# Nanobody designs against a DUF559 domain-containing protein

The target is a DUF559 domain-containing protein from Robertkochia marina.

Target sequence: MWKGANQQTFLKARELRRHTTESESVMKTLLNSNQFKAYKFRYQHPLGIYIVDFYSHRLQLVIEVDGEYHNTKKQIEFDNKRTEFLEYHNLKVIRFSNRMVLNNIKQVELALRSLIENNFPSAL

Starting nanobody, numbered sequentially along the chain: QVQLQESGGGLVQPGGSLRLSCAASGDVSSINVMGWYRQSPGKQRELVATILVKGGLAHVYSVKGRFTISRENAKNAWYLQMNSLKPEDTGVYYCHARVGERGQSWGQGTQVTVSS

Predicted complex (target, then binder):
Amino acid sequence: MWKGANQQTFLKARELRRHTTESESVMKTLLNSNQFKAYKFRYQHPLGIYIVDFYSHRLQLVIEVDGEYHNTKKQIEFDNKRTEFLEYHNLKVIRFSNRMVLNNIKQVELALRSLIENNFPSAL
Amino acid sequence: QVQLQESGGGLVQPGGSLRLSCAASGDVSSINVMGWYRQSPGKQRELVATILVKGGLAHVYSVKGRFTISRENAKNAWYLQMNSLKPEDTGVYYCHARVGERGQSWGQGTQVTVSS
Repeated sequence: MWKGANQQTFLKARELRRHTTESESVMKTLLNSNQFKAYKFRYQHPLGIYIVDFYSHRLQLVIEVDGEYHNTKKQIEFDNKRTEFLEYHNLKVIRFSNRMVLNNIKQVELALRSLIENNFPSAL
Repeated sequence: QVQLQESGGGLVQPGGSLRLSCAASGDVSSINVMGWYRQSPGKQRELVATILVKGGLAHVYSVKGRFTISRENAKNAWYLQMNSLKPEDTGVYYCHARVGERGQSWGQGTQVTVSS
């Protein structure tokens, strides 16, 4: 007989992974839409020793979809080596929470349009 | 229509801090996205930080965690806290709002100078 805790642990891990996958799938669909597809966002792209959720070489832009920002403020603010690496390479990083992507995708769209229109006007 | 007014710029020594403020007036219920941009001498304007109105969740910054954007709903205002300032942060800082689907509004800009 399987240990019940192992199967329930697997189901919990699968459910958590499914929610993360859903928000990334929603973001991928947005970035492949007509208004964004010209920027060629690549999913799960390697940059150095890190893998980023979405990367556009044309825009030098990293987009991350992240659900772990609700730990203590001190822990979040002081573990930024990854961000330092990306910014050292002159990459812009924008982060959206999983909840924002799943529940407010229109706001995400408007933020990206504003960033692209105002920070990269020649790319349009 | 939405009008934006910045304040809080000035001269500061390297390592110092400044807090920029942007106050919005007019049709403030139409604002979707708020942010700060800067233009350094000889460079193109660049995004510094952005914050979403609905949900208040997604925001980004470009300056290594030294700058933090925040929002005060009761005053229709948002802020840029700038810490550990460096000479390369010198420039004109503009507050920005996206209004409705297609509109944008900009402040007149506030000078930030980081110099010994």

All structures and outcomes described here are computed predictions, not experimental measurements.

## Design 1: K54R

The starting nanobody is the first reference, and its CDR2 residue K54 rests against target Q107. Carrying K54R, the binder is predicted to bind about as well as the reference. Arginine makes the same contact, suggesting that either long, basic side chain serves. The change is not kept.

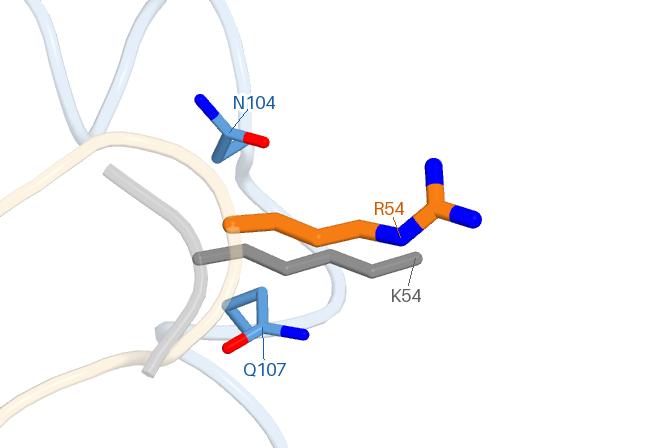
K54R near target N104 and Q107, with the old side chain gray, the new one orange and target residues blue. Here and below, any dashes link polar atoms that lie close in one sampled model; the description keeps to bonds found in a majority of the models.

## Design 2: L57Q and H59Q

In CDR2, L57 packs against target R99 and M100, while H59 only grazes target R95. The double variant is expected to bind more avidly than the reference, and replaces it.

Q57 brushes target M100, Q59 lightly meets the target strand from V93 to R95, and binder K54 gains a backbone hydrogen bond to target N104. Binder K64 also approaches the like-charged target R95. These contacts do not clearly explain the gain, and this design cannot separate the two changes.

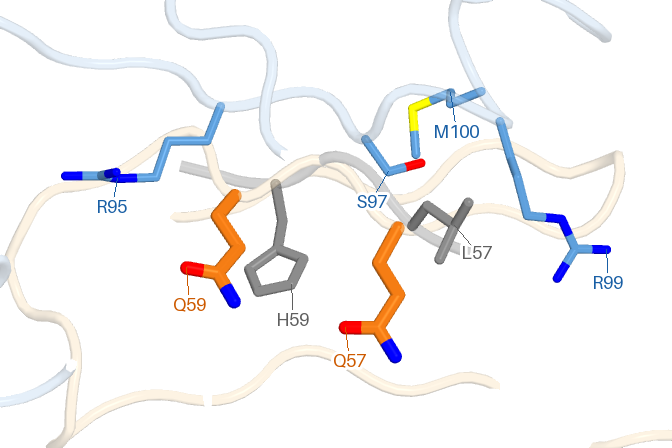
L57Q and H59Q with target R95, S97, R99 and M100.

## Design 3: V33T and K54L

V33 in CDR1 sits against L110 and A111 of a target helix. Binder K54 packs against target Q107 and makes backbone hydrogen bonds to N104 and Q107. The pair of changes counts as a heavy loss for predicted binding and is dropped. No reliable bound arrangement emerges. A threonine hydroxyl may suit the nonpolar patch poorly, but K54L could also contribute.

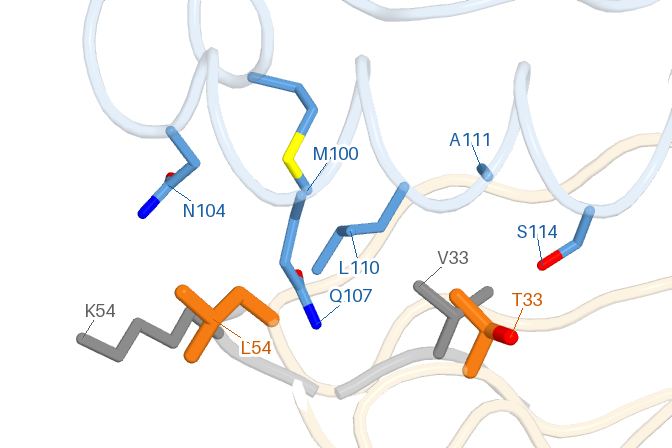
V33T and K54L with target N104, Q107, L110 and A111.

## Design 4: L52N

L52 in CDR2 nestles among target M100, Q107 and V108. L52N leaves the nanobody a much weaker predicted binder than the reference, with no dependable placement on the target. The shorter, polar asparagine probably cannot replace leucine's hydrophobic packing, and L52 stays.

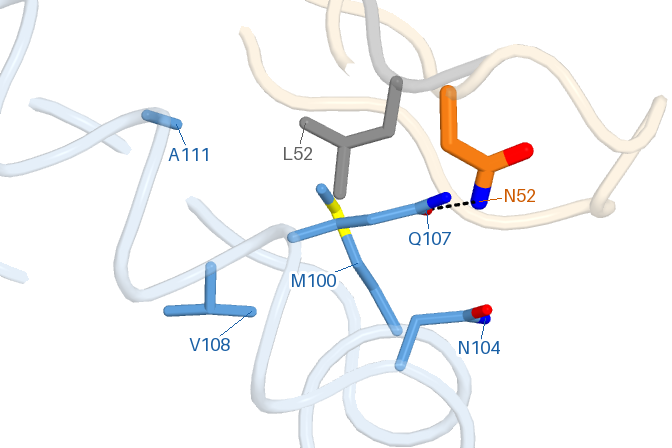
L52N with target M100, N104, Q107, V108 and A111.

## Design 5: K54R

With Q57 and Q59 now present, binder K54 lies against target Q107 and has backbone hydrogen bonds to N104 and Q107. Calculations indicate that K54R is roughly neutral toward complex formation. Arginine keeps both Q107 interactions but loses the N104 bond, which therefore seems to matter little. The reference is unchanged.

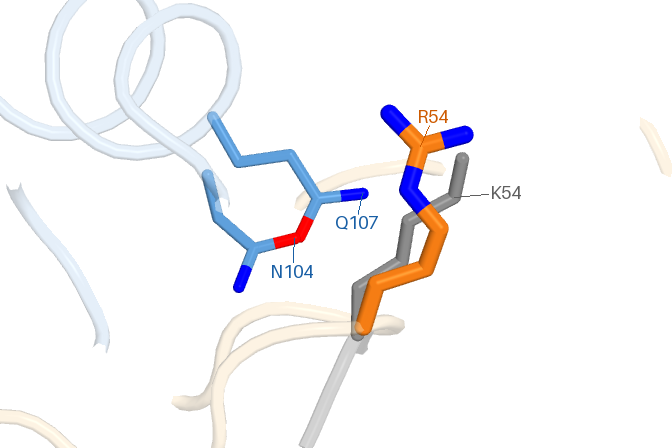
K54R beside target N104 and Q107.

## Design 6: L52D and K54R

Binder L52 contacts target M100, Q107 and V108, and nearby K54 contacts target N104 and Q107. Carrying both changes, the binder is predicted to bind far worse than the reference, and neither is kept. Its position on the target is uncertain. Since K54R alone is neutral, the likely cause is aspartate's charge on a largely nonpolar surface.

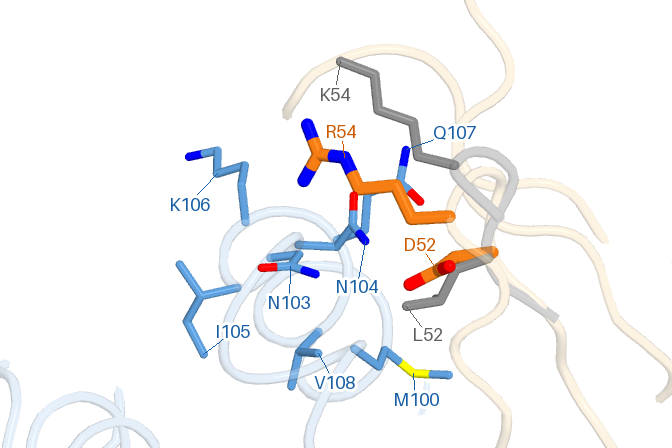
L52D and K54R, overlaid on the reference pose, with target M100 and N103 through V108.

## Design 7: R98F

R98 in CDR3 forms a salt bridge with target E117 and a hydrogen bond to S114, and lies against target L110 and the like-charged R113. The R98F variant is expected to bind less avidly than the reference and is set aside. Phenylalanine retains the packing but neither polar bond. Those bonds apparently outweigh any relief from charge repulsion.

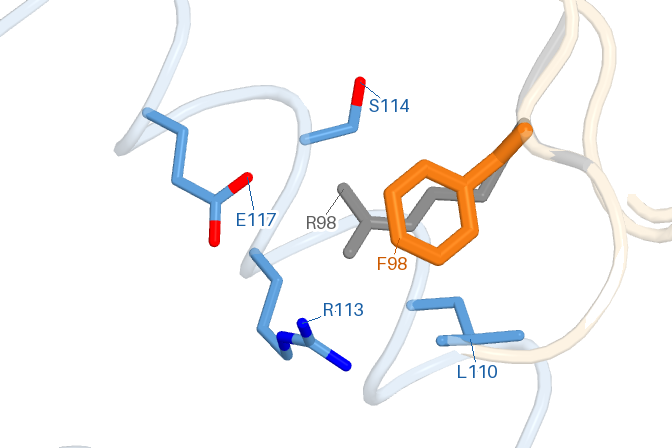
R98F with target L110, R113, S114 and E117.

## Design 8: V99I

V99 in CDR3 has no persistent contact with the target. V99I rates as a gain for predicted binding and enters the reference. Isoleucine makes no lasting contact either, but binder E101 acquires a backbone hydrogen bond to target R113. The larger side chain may act indirectly, by adjusting the shape of the loop.

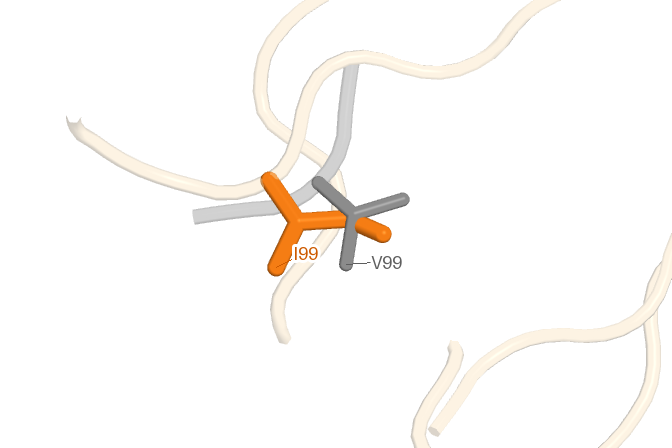
V99I, with no target residue near enough to be drawn.

## Design 9: A58V

A58 in CDR2 lies against target strand residues I94 and F96. A58V makes the nanobody a stronger predicted binder and is carried forward. Valine keeps both contacts and also reaches target M100, plausibly filling the hydrophobic patch more completely. Binder Q59 now packs against target R95, and a backbone hydrogen bond links binder L47 to target K92.

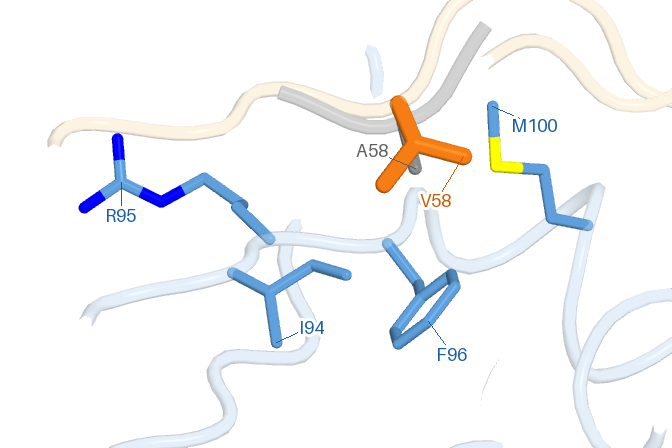
A58V with target I94, R95, F96 and M100.

## Design 10: Q104N

Q104 in CDR3 hydrogen-bonds to target E117 and N118. Calculations indicate that Q104N strongly disfavors complex formation, so the reference stands. Asparagine only skims target S114, E117 and N118, and binder Y37, L47 and L52 also lose interactions. The amide is the same, but on a side chain one methylene shorter it probably cannot reach its partners.

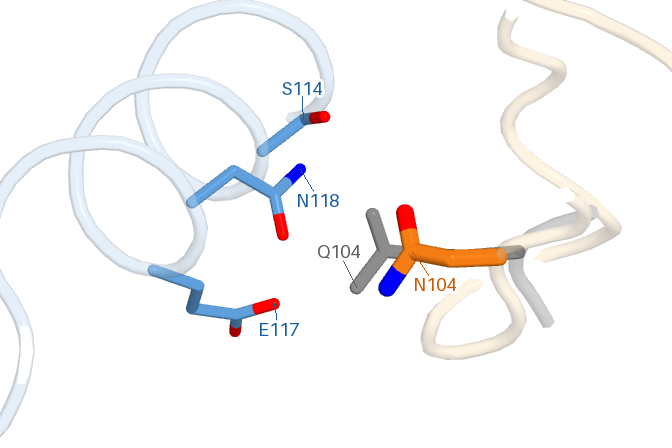
Q104N with target S114, E117 and N118.

## Design 11: L52D

Binder L52 still sits against target M100, Q107 and V108. Carrying L52D alone, the binder is expected to bind far worse than the reference, and the change is rejected. No trustworthy complex is obtained. This supports the reading of design 6: stripping water from a carboxylate is costly without a compensating partner.

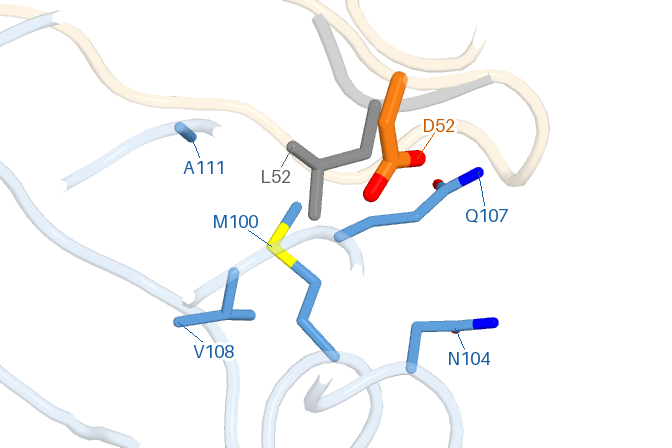
L52D, overlaid on the reference pose, with target M100, Q107, V108 and A111.

## Design 12: L52I

This change swaps binder L52, with its contacts to target M100, Q107 and V108, for an isomer. The L52I variant is predicted to bind less avidly than the reference and is not kept. Isoleucine touches the same residues, but binder N32 and V53 lose backbone hydrogen bonds to target Q107, as does binder L47 to target K92. Branching closer to the backbone may disturb the fit, so shape appears to matter alongside hydrophobicity.

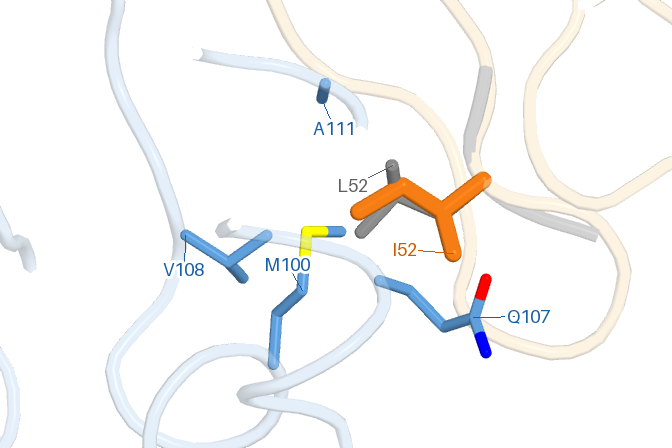
L52I with target M100, Q107, V108 and A111.

## Design 13: R98T

Binder R98 bonds to target S114 and E117, close to target R113. R98T amounts to a large loss for predicted binding, and arginine stays. Threonine makes only glancing contact with target L110 and S114. As with phenylalanine, the missing polar bonds are a likely cause, and here little packing remains to compensate.

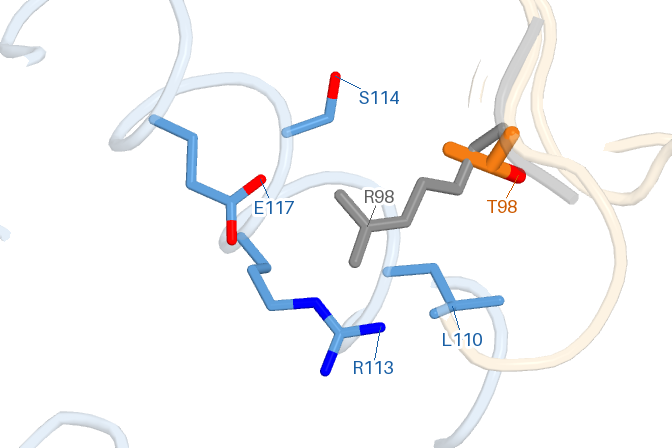
R98T with target L110, R113, S114 and E117.

## Design 14: Q59H

Binder Q59 packs against target R95, and their backbones share a hydrogen bond. Q59H, which restores the starting residue, leaves a much weaker predicted binder than the reference and is discarded.

Histidine touches target R95 and F96 but lacks the backbone bond. Binder V58 loses contact with target I94, and binder Y61 with target T83. The ring may shift this segment along the target strand. Glutamine thus appears important in this background, and may have contributed in design 2.

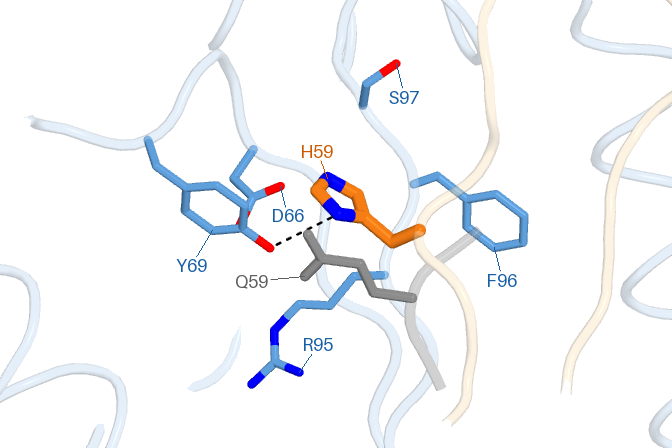
Q59H with target D66, Y69, R95, F96 and S97.

## Design 15: K54L and Q59H

Binder K54 and Q59 engage target Q107 and R95, respectively, through packing and backbone hydrogen bonds. Calculations indicate that changing both strongly disfavors complex formation, and the reference is retained.

L54 preserves the Q107 interactions. H59 hydrogen-bonds to the target backbone at R95 and F96 and packs against both residues and M100, while binder N32, L47 and L52 lose interactions. Q59H alone is already very costly, so it probably accounts for much of the loss despite its new contacts.

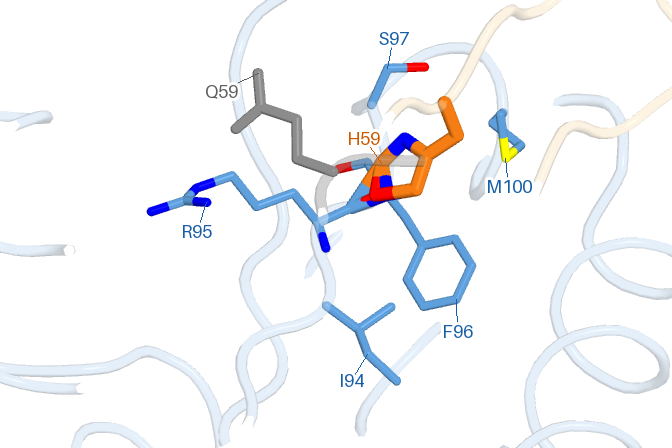
Q59H, with the reference binder overlaid on the new pose, near target I94, R95, F96 and M100.

## Design 16: L52N and Q104L

Binder L52 meets target M100, Q107 and V108, while binder Q104 bonds to target E117 and N118. Carrying both changes, the binder is predicted to bind far worse than the reference, and neither is adopted. The complex cannot be modelled with confidence. L52N alone is damaging in design 4, and leucine at 104 cannot form side-chain hydrogen bonds, though its share of the loss is unknown.

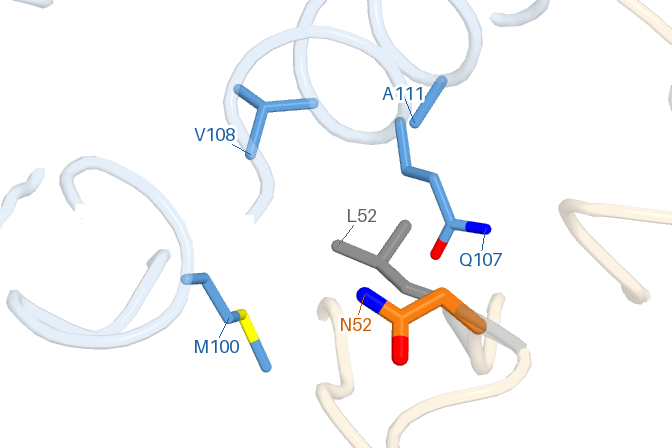
L52N, overlaid on the reference pose, with target M100, Q107, V108 and A111.

## L57Q, A58V, H59Q and V99I together

Design 9 is the best overall. It has a confidently modelled interface and is predicted to bind far better than the starting nanobody.

Its sequence: QVQLQESGGGLVQPGGSLRLSCAASGDVSSINVMGWYRQSPGKQRELVATILVKGGQVQVYSVKGRFTISRENAKNAWYLQMNSLKPEDTGVYYCHARIGERGQSWGQGTQVTVSS

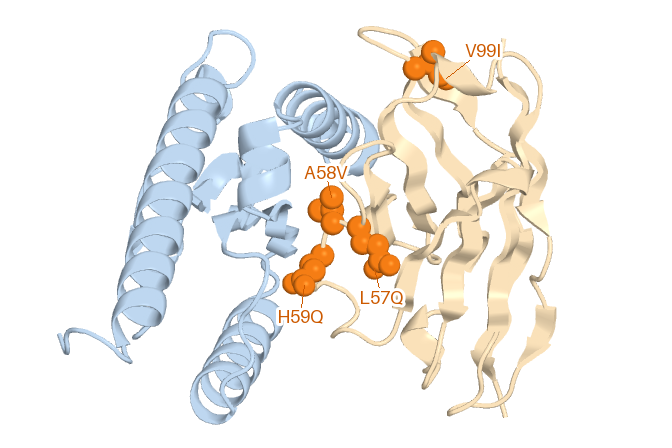
The whole complex, with the target pale blue, the binder pale orange and side chains that differ from the start as orange spheres.

## What the target wants from a binder

The predictions favor well-fitted hydrophobic side chains in CDR2: leucine at 52 against target M100, Q107 and V108, and valine rather than alanine at 58 against target I94, F96 and M100. Beside them, glutamine at 59 accommodates backbone pairing with target R95.

In CDR3, they favor long polar side chains that reach the target helix: arginine at 98 for S114 and E117, and glutamine at 104 for E117 and N118. Isoleucine is preferred to valine at binder position 99, probably indirectly, while CDR2 position 54 accepts lysine or arginine.

The predictions disfavor polar, charged or beta-branched residues at 52, histidine at 59, a shorter amide at 104, and replacements at 98 that give up the salt bridge. V33T, K54L and Q104L appear only in poorly performing pairs, so their individual effects remain unresolved.